User: How can a small helical binder cover a surface where leucines and phenylalanines lie beside charged lysine and aspartate side chains? The target is a DUF86 domain-containing protein from the Patescibacteria group.

Target sequence: MKQKIDLPYFLHIRDAIRAIELFTKGKTLHHFRTDDYFQSAVLRKLEIIGEAVTHISKKLKVKAVDVPWRSIVGARNRLIHEYFSIDEKKTWGMVKKDIPVLKKQIESFLQPFEQKE

Starting minibinder, 64 residues: QSDVQRNAALTKNIKDRLQRQIAAVKAAGKSKANKKRLKKFKKGYREAKKDYKELVAAEKKEAQ

A model of the two together, with the target as the first chain:
């Protein structure tokens, strides 16, 4: 049985994180609650992150045990099932607290490839 | 860059990061939470080290 190639999904996660950081720079919870276009853009990128994580192989996940894989997928699943009644404060907290942690983890996976461009 | 090379690089990064995290948890002192974290990180480290050895061997075969 051939192993899945995980690198493209790490790249998808990185790109979604970069987009979230760009979108949310200088923004507040109030802006997230009151601007539907902004909220939808952030939610879409969070969904992309969670979807990419579902495609990362189990073999890699049992090695990279310091990443909270289940929590990431769980957060994405709640966003999908509660999209018209999302918990805006909790979601914004995830953007401000959890996304920077995930960024560092993903960047450490990709460091050799980024240096070779 | 082959798929084997890419997987080896990713696995090496996981292995090296877990090694540093193991050292950091040991330095933080003993607690019930740290003992749990250490056990988890050591398991992941052993899996990554094993897979890395296999991927390195496969890389050498590709280069021949």
């Amino acid at each position: 049985m051939k192993q899945k190639i995980d690198l493209p999904y790490f790249l998808h996660i990185r790109d979604a994180i970069r987009a979230i950081e760009l979108f949310t720079k200088g923004k507040t919870l109030h802006h997230f609650r009151t601007d539907d276009y902004f909220q939808s853009a952030v939610l879409r990128k969070l969904e992309i992150i969670g979807e990419a994580v579902t495609h990362i192989s189990k073999k890699l996940k049992v090695k990279a045990v310091d990443v909270p894989w289940r929590s990431i997928v769980g957060a994405r699943n709640r966003l999908i099932h509660e999209y018209f009644s999302i918990d805006e404060k909790k979601t914004w907290g995830m953007v401000k607290k959890d996304i920077p942690v995930l960024k560092k983890q993903i960047e450490s996976f990709l460091q050799p490839f980024e240096q070779k461009e | 860059q082959s798929d084997v090379q890419r997987n080896a690089a990713l696995t090496k990064n996981i292995k090296d990061r877990l090694q540093r995290q193991i050292a950091a948890v040991k330095a933080a002192g003993k607690s019930k939470a740290n003992k749990k974290r250490l056990k988890k990180f050591k398991k992941g480290y052993r899996e990554a080290k094993k897979d890395y050895k296999e991927l390195v061997a496969a890389e050498k075969k590709e280069a021949q």

Model: It has to bury nonpolar surface while giving the charges partners. Binder helix 1 lies across target L7, F10, L60, F109 and F113, and both helices 1 and 2 reach target K63 and D66. Every structure and change in binding described here comes from computation, not measurement.

User: What do I14V and L18H in helix 1 do alongside G44D in helix 2?

Model: They are predicted to impair binding. Binder I14 nestles among target L60, K63, A64 and F109, L18 meets target D66, and G44 grazes target V62, K63 and V65. The variant has no reliable placement, so lost nonpolar contact from the shorter valine is only a guess. The parent sequence, meaning the best design so far, stays unchanged.

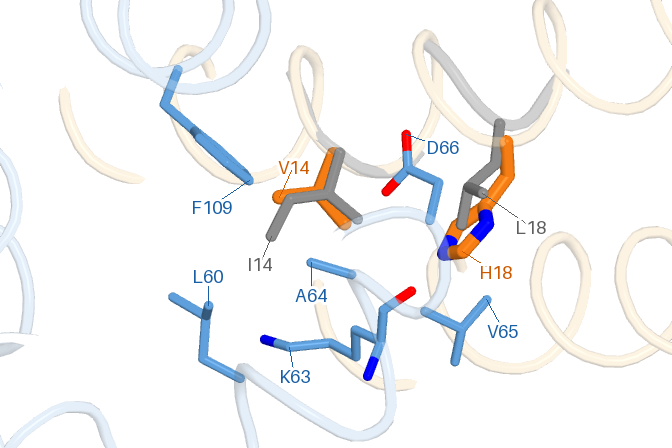
I14V and L18H, with old side chains gray, new ones orange, and target residues including L60, D66 and F109 blue. The close-ups each come from a single predicted structure, whose polar contacts are dashed; a bond that most other predictions lack is treated as absent in the text.

User: What about A48S alone, in helix 2?

Model: The modelled interaction gets weaker. Binder A48 rests against target K63. A hydroxyl may be awkward in these particular surroundings, but the new geometry is uncertain.

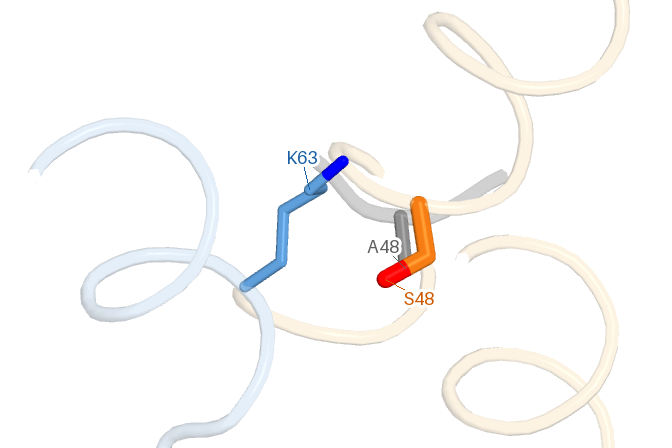
A48S beside target K63.

User: And L18R?

Model: This swap is computed to be unfavorable. Binder L18 touches target D66, so arginine might seem to offer a salt bridge, yet no dependable arrangement emerges. A nearby opposite charge apparently is not enough.

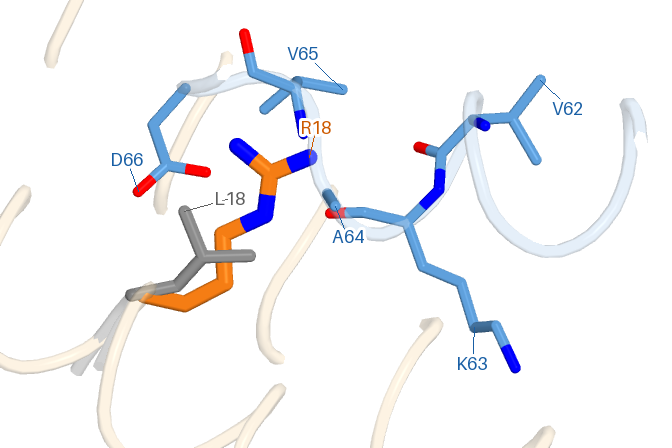
L18R with target residues V62 through D66.

User: How does A9L in helix 1 fare?

Model: It is predicted to be tolerated, with binding about unchanged. Leucine leans on target F113 as alanine does. Elsewhere, binder V4 picks up target Q3 while binder L18 loses target D66. The parent sequence keeps alanine.

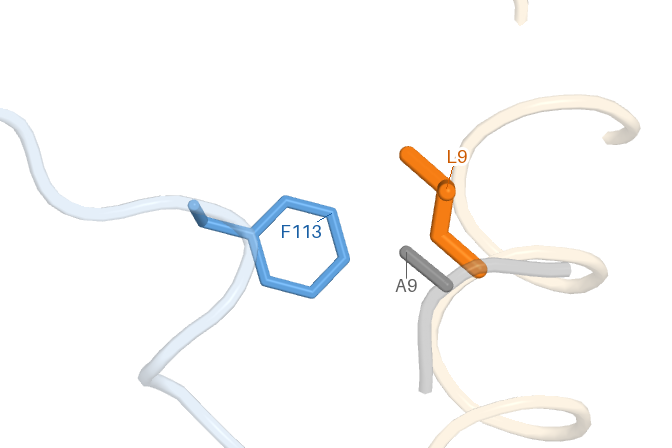
A9L beside target F113.

User: What happens with F41M in helix 2?

Model: It is predicted to destabilize the complex. The binder's ring lies against target D66, and flexible methionine may support that loop less well, though its position is unresolved.

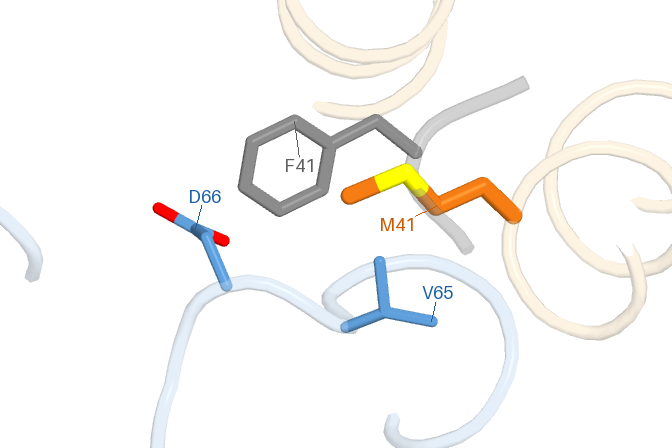
F41M near target V65 and D66.

User: Suppose L18H comes with K40I and E47T in helix 2?

Model: That variant is predicted to be damaging, and its contacts cannot be assigned. In the parent sequence, L18 meets target D66, K40 hydrogen-bonds to the backbone of target V65, and E47 skims target K63. Isoleucine's side chain cannot donate that bond, but any of the swaps could be responsible.

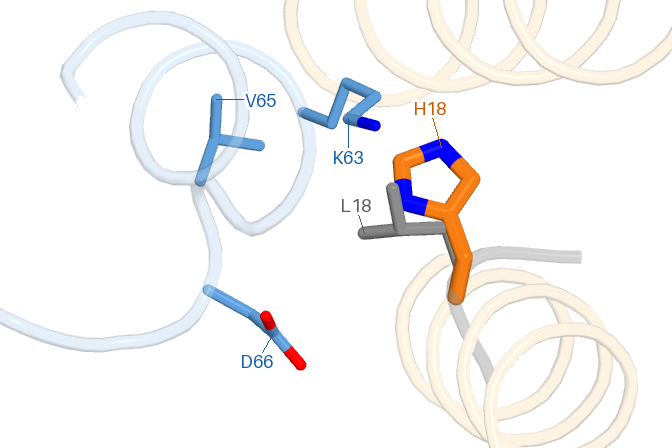
L18H near target K63, V65 and D66.

User: What about A9E, L10Y and N13H, all in helix 1?

Model: Together they are predicted to impair binding. Binder A9 touches target F113, L10 sits among target L7, F10, F109 and F113, and N13 hydrogen-bonds to the target backbone at S108 and F109. Added charge and bulk may suit this nonpolar patch poorly, though no trustworthy structure shows how.

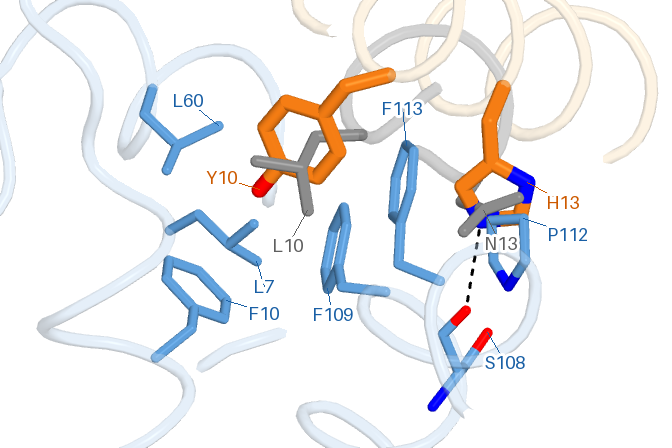
L10Y and N13H with target L7, F10, F109 and F113.

User: And N7Y, L10E and N13E?

Model: The modelled interaction weakens, leaving no clear binding mode. Binder N7 only brushes target K4 and D6, whereas L10 and N13 both press on target F109. Burying carboxylates there would plausibly be costly.

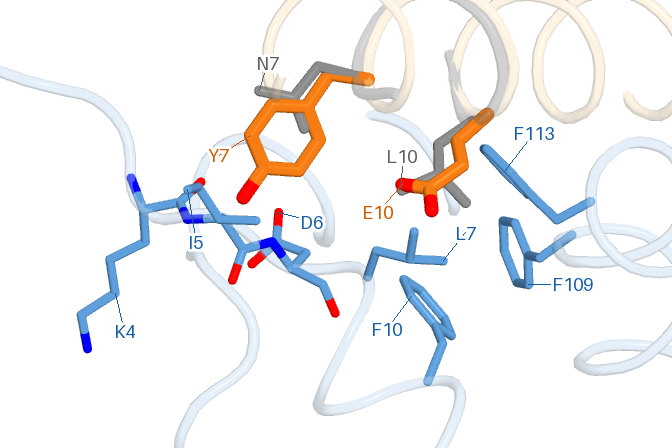
N7Y and L10E with target K4, D6, F10 and F109.

User: What comes of Q1M at the binder's tip, with A9L and R17Y in helix 1?

Model: This variant is predicted to improve binding greatly and becomes the parent sequence. Binder R17 forms a salt bridge with target D66 and a hydrogen bond with target S108. Y17 instead hydrogen-bonds to target D66 and lies against it, S108 and F109, so tyrosine may suit this boundary between polar and aromatic surface. Binder L9 covers target P112 as well as F113, which M1 just reaches. Meanwhile, binder N13 loses its bond to target S108, L18 its packing against target D66, and Q21 its bond to that aspartate. A9L alone is neutral, and no single swap can take the credit.

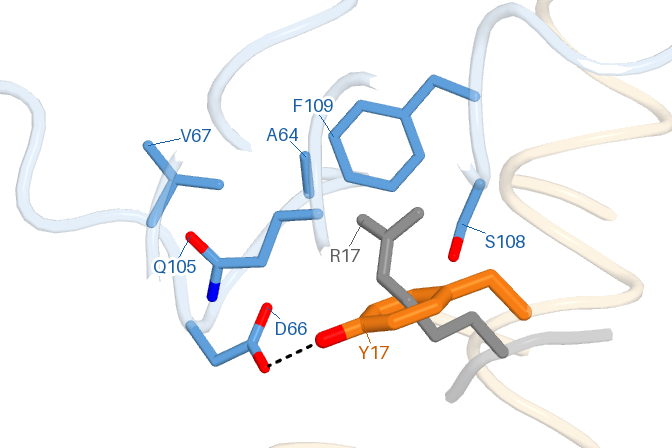
R17Y among target D66, Q105, S108 and F109.

User: From there, what do R20M in helix 1 and D51L and L55A in helix 2 do?

Model: They are computed to be highly unfavorable, with no credible docking. Binder D51 touches target K59 and forms a salt bridge with target K63, while R20 and L55 merely graze the target. Losing the charge pair is a plausible cause.

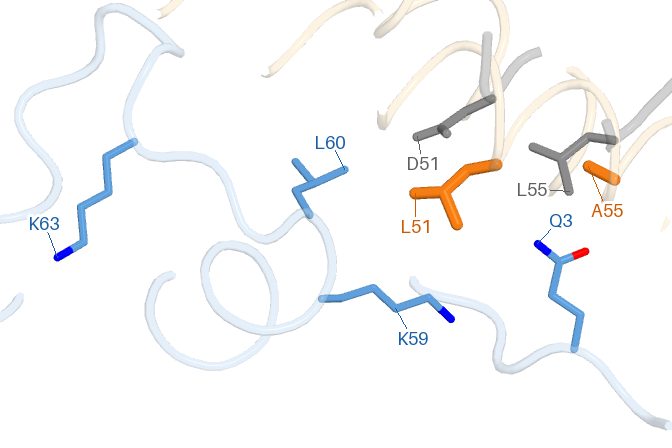
D51L and L55A near target Q3, K59 and K63.

User: How about L10M, K40Y and F41D?

Model: The modelled interaction gets much weaker. Binder L10 fits among target F10, L60, F109 and F113, with K40 on target V65 and F41 on target D66. The new contacts are unknown, but aspartate at binder position 41 could repel target D66.

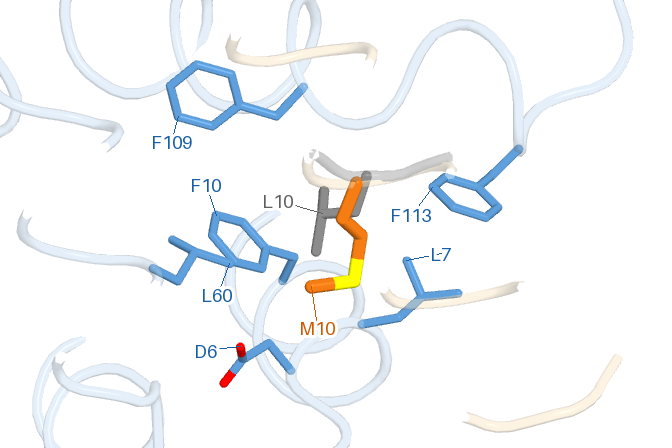
L10M among target F10, L60, F109 and F113.

User: And R6I alone, in helix 1?

Model: It is predicted to be advantageous and joins the parent sequence. Binder R6 rests on target L7 at this stage, whereas I6 spans target L7 and F113. A compact, uncharged side chain probably matches these nonpolar neighbors better.

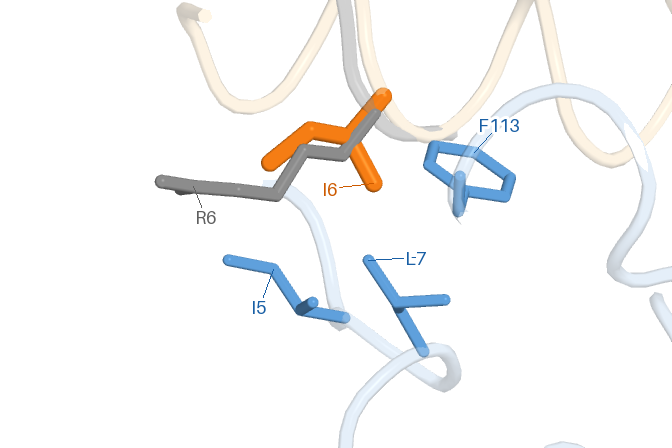
R6I beside target I5, L7 and F113.

User: What do L9I, L18Q and K40M give?

Model: They are predicted to destabilize the complex severely. Binder L9 covers target P112 and F113, K40 lies along target V65 and D66, and L18 makes only glancing contact. With the variant's placement in doubt, these contacts do not explain so large a loss.

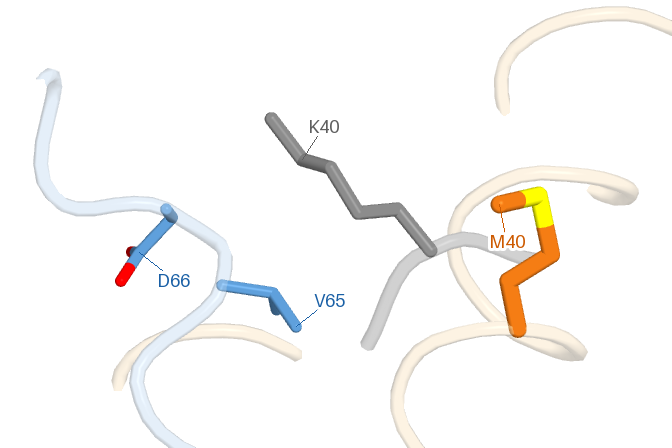
K40M beside target V65 and D66.

User: What about N7L, L10Y and Y17M?

Model: This set is predicted to be very damaging, and no convincing complex forms in the model. Binder N7 hydrogen-bonds to target Q3 and the K4 backbone, and Y17 to target D66 and Q105. Their replacements lack those polar groups, while tyrosine may crowd the space around binder position 10.

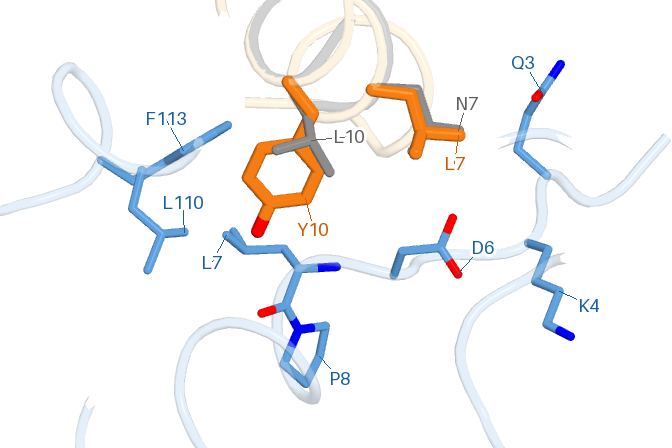
L10Y and N7L with target Q3, K4, L7 and F113.

User: And L9Y, L10F and F41I?

Model: They are predicted to impair binding sharply. Both binder leucines touch target F113, and binder F41 meets target D66. Rings may be too bulky where the leucines sit, although the variant's structure is too uncertain to tell.

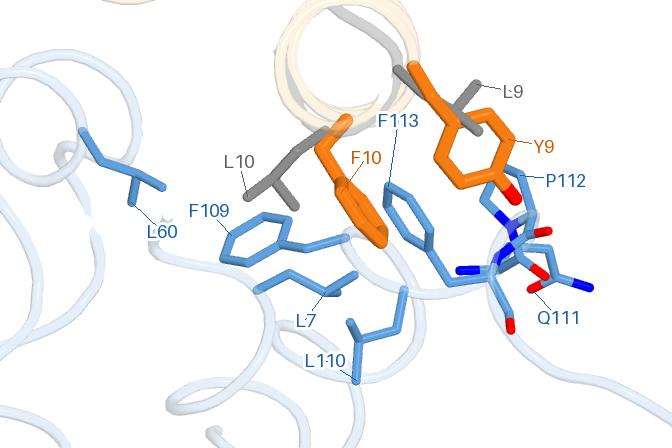
L10F and L9Y with target L7, F109, P112 and F113.

User: What happens with K40L, F41L and A48S in helix 2?

Model: The modelled interaction gets stronger, and this variant becomes the parent sequence. Binder L40 keeps target V65 but releases target D66, L41 still meets that aspartate, and S48 stays on target K63. Binder R37 gains a salt bridge with target D66, perhaps because the leucines make room. Since A48S alone is computed to be unfavorable in the starting design, its effect either depends on context or is outweighed here.

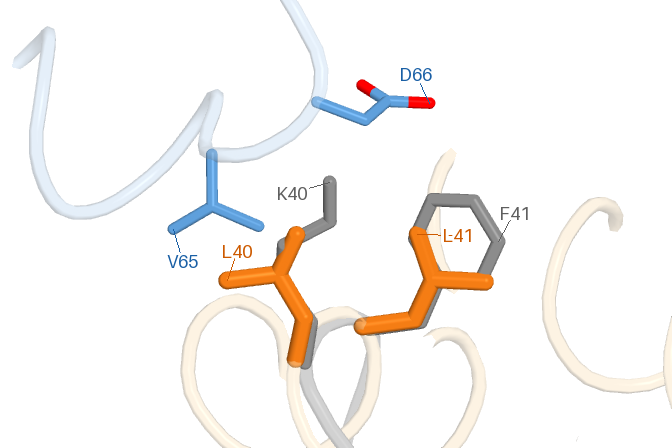
F41L and K40L beside target V65 and D66.

User: How do I6R, L10Q and R20Y fare?

Model: They are computed to be strongly unfavorable and are not kept. Binder I6 and L10 share target L7 and F113, while R20 scarcely reaches target S108. The variant cannot be positioned reliably, but polar groups at binder positions 6 and 10 probably cover that patch poorly.

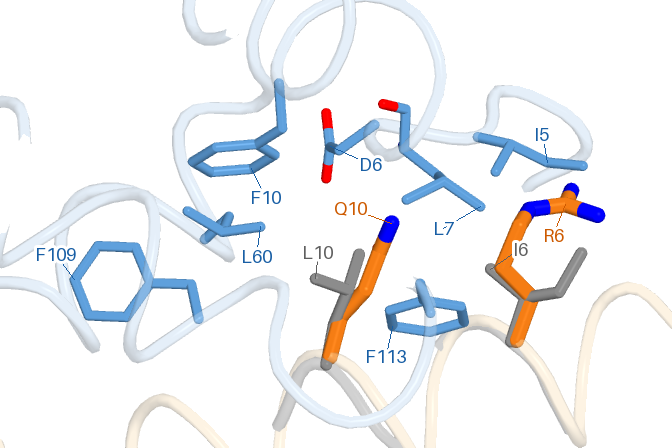
L10Q and I6R with target L7, F10, F109 and F113.

User: Which design ranks highest overall?

Model: The one carrying Q1M, R6I, A9L, R17Y, K40L, F41L and A48S. It is predicted to bind far better than the start, with a confidently modelled interface.

Its sequence: MSDVQINALLTKNIKDYLQRQIAAVKAAGKSKANKKRLKLLKKGYRESKKDYKELVAAEKKEAQ

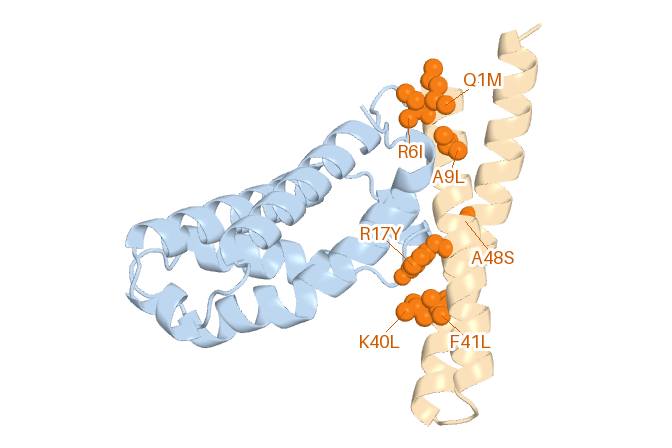
The whole complex, with the target pale blue, the binder pale orange and side chains that differ from the start as orange spheres.

User: So what does this target want from a binder?

Model: The predictions favor aliphatic side chains on helix 1, with binder I6, L9, L10 and I14 covering target L7, F10, L60, F109 and F113. Around them they favor polar partners: binder T11 and D51 for target K63, N13 for the target F109 backbone, Y17 for target D66 and Q105, and R37 for target D66. Leucines at binder positions 40 and 41, seen only together with S48, suit the target's V65 and D66 loop.

They disfavor L18R, F41M and A48S as lone swaps in the starting design. Every variant replacing binder L10, I14, N13 or D51 also has weaker predicted binding, so these are best left alone, although each such variant carries other swaps too.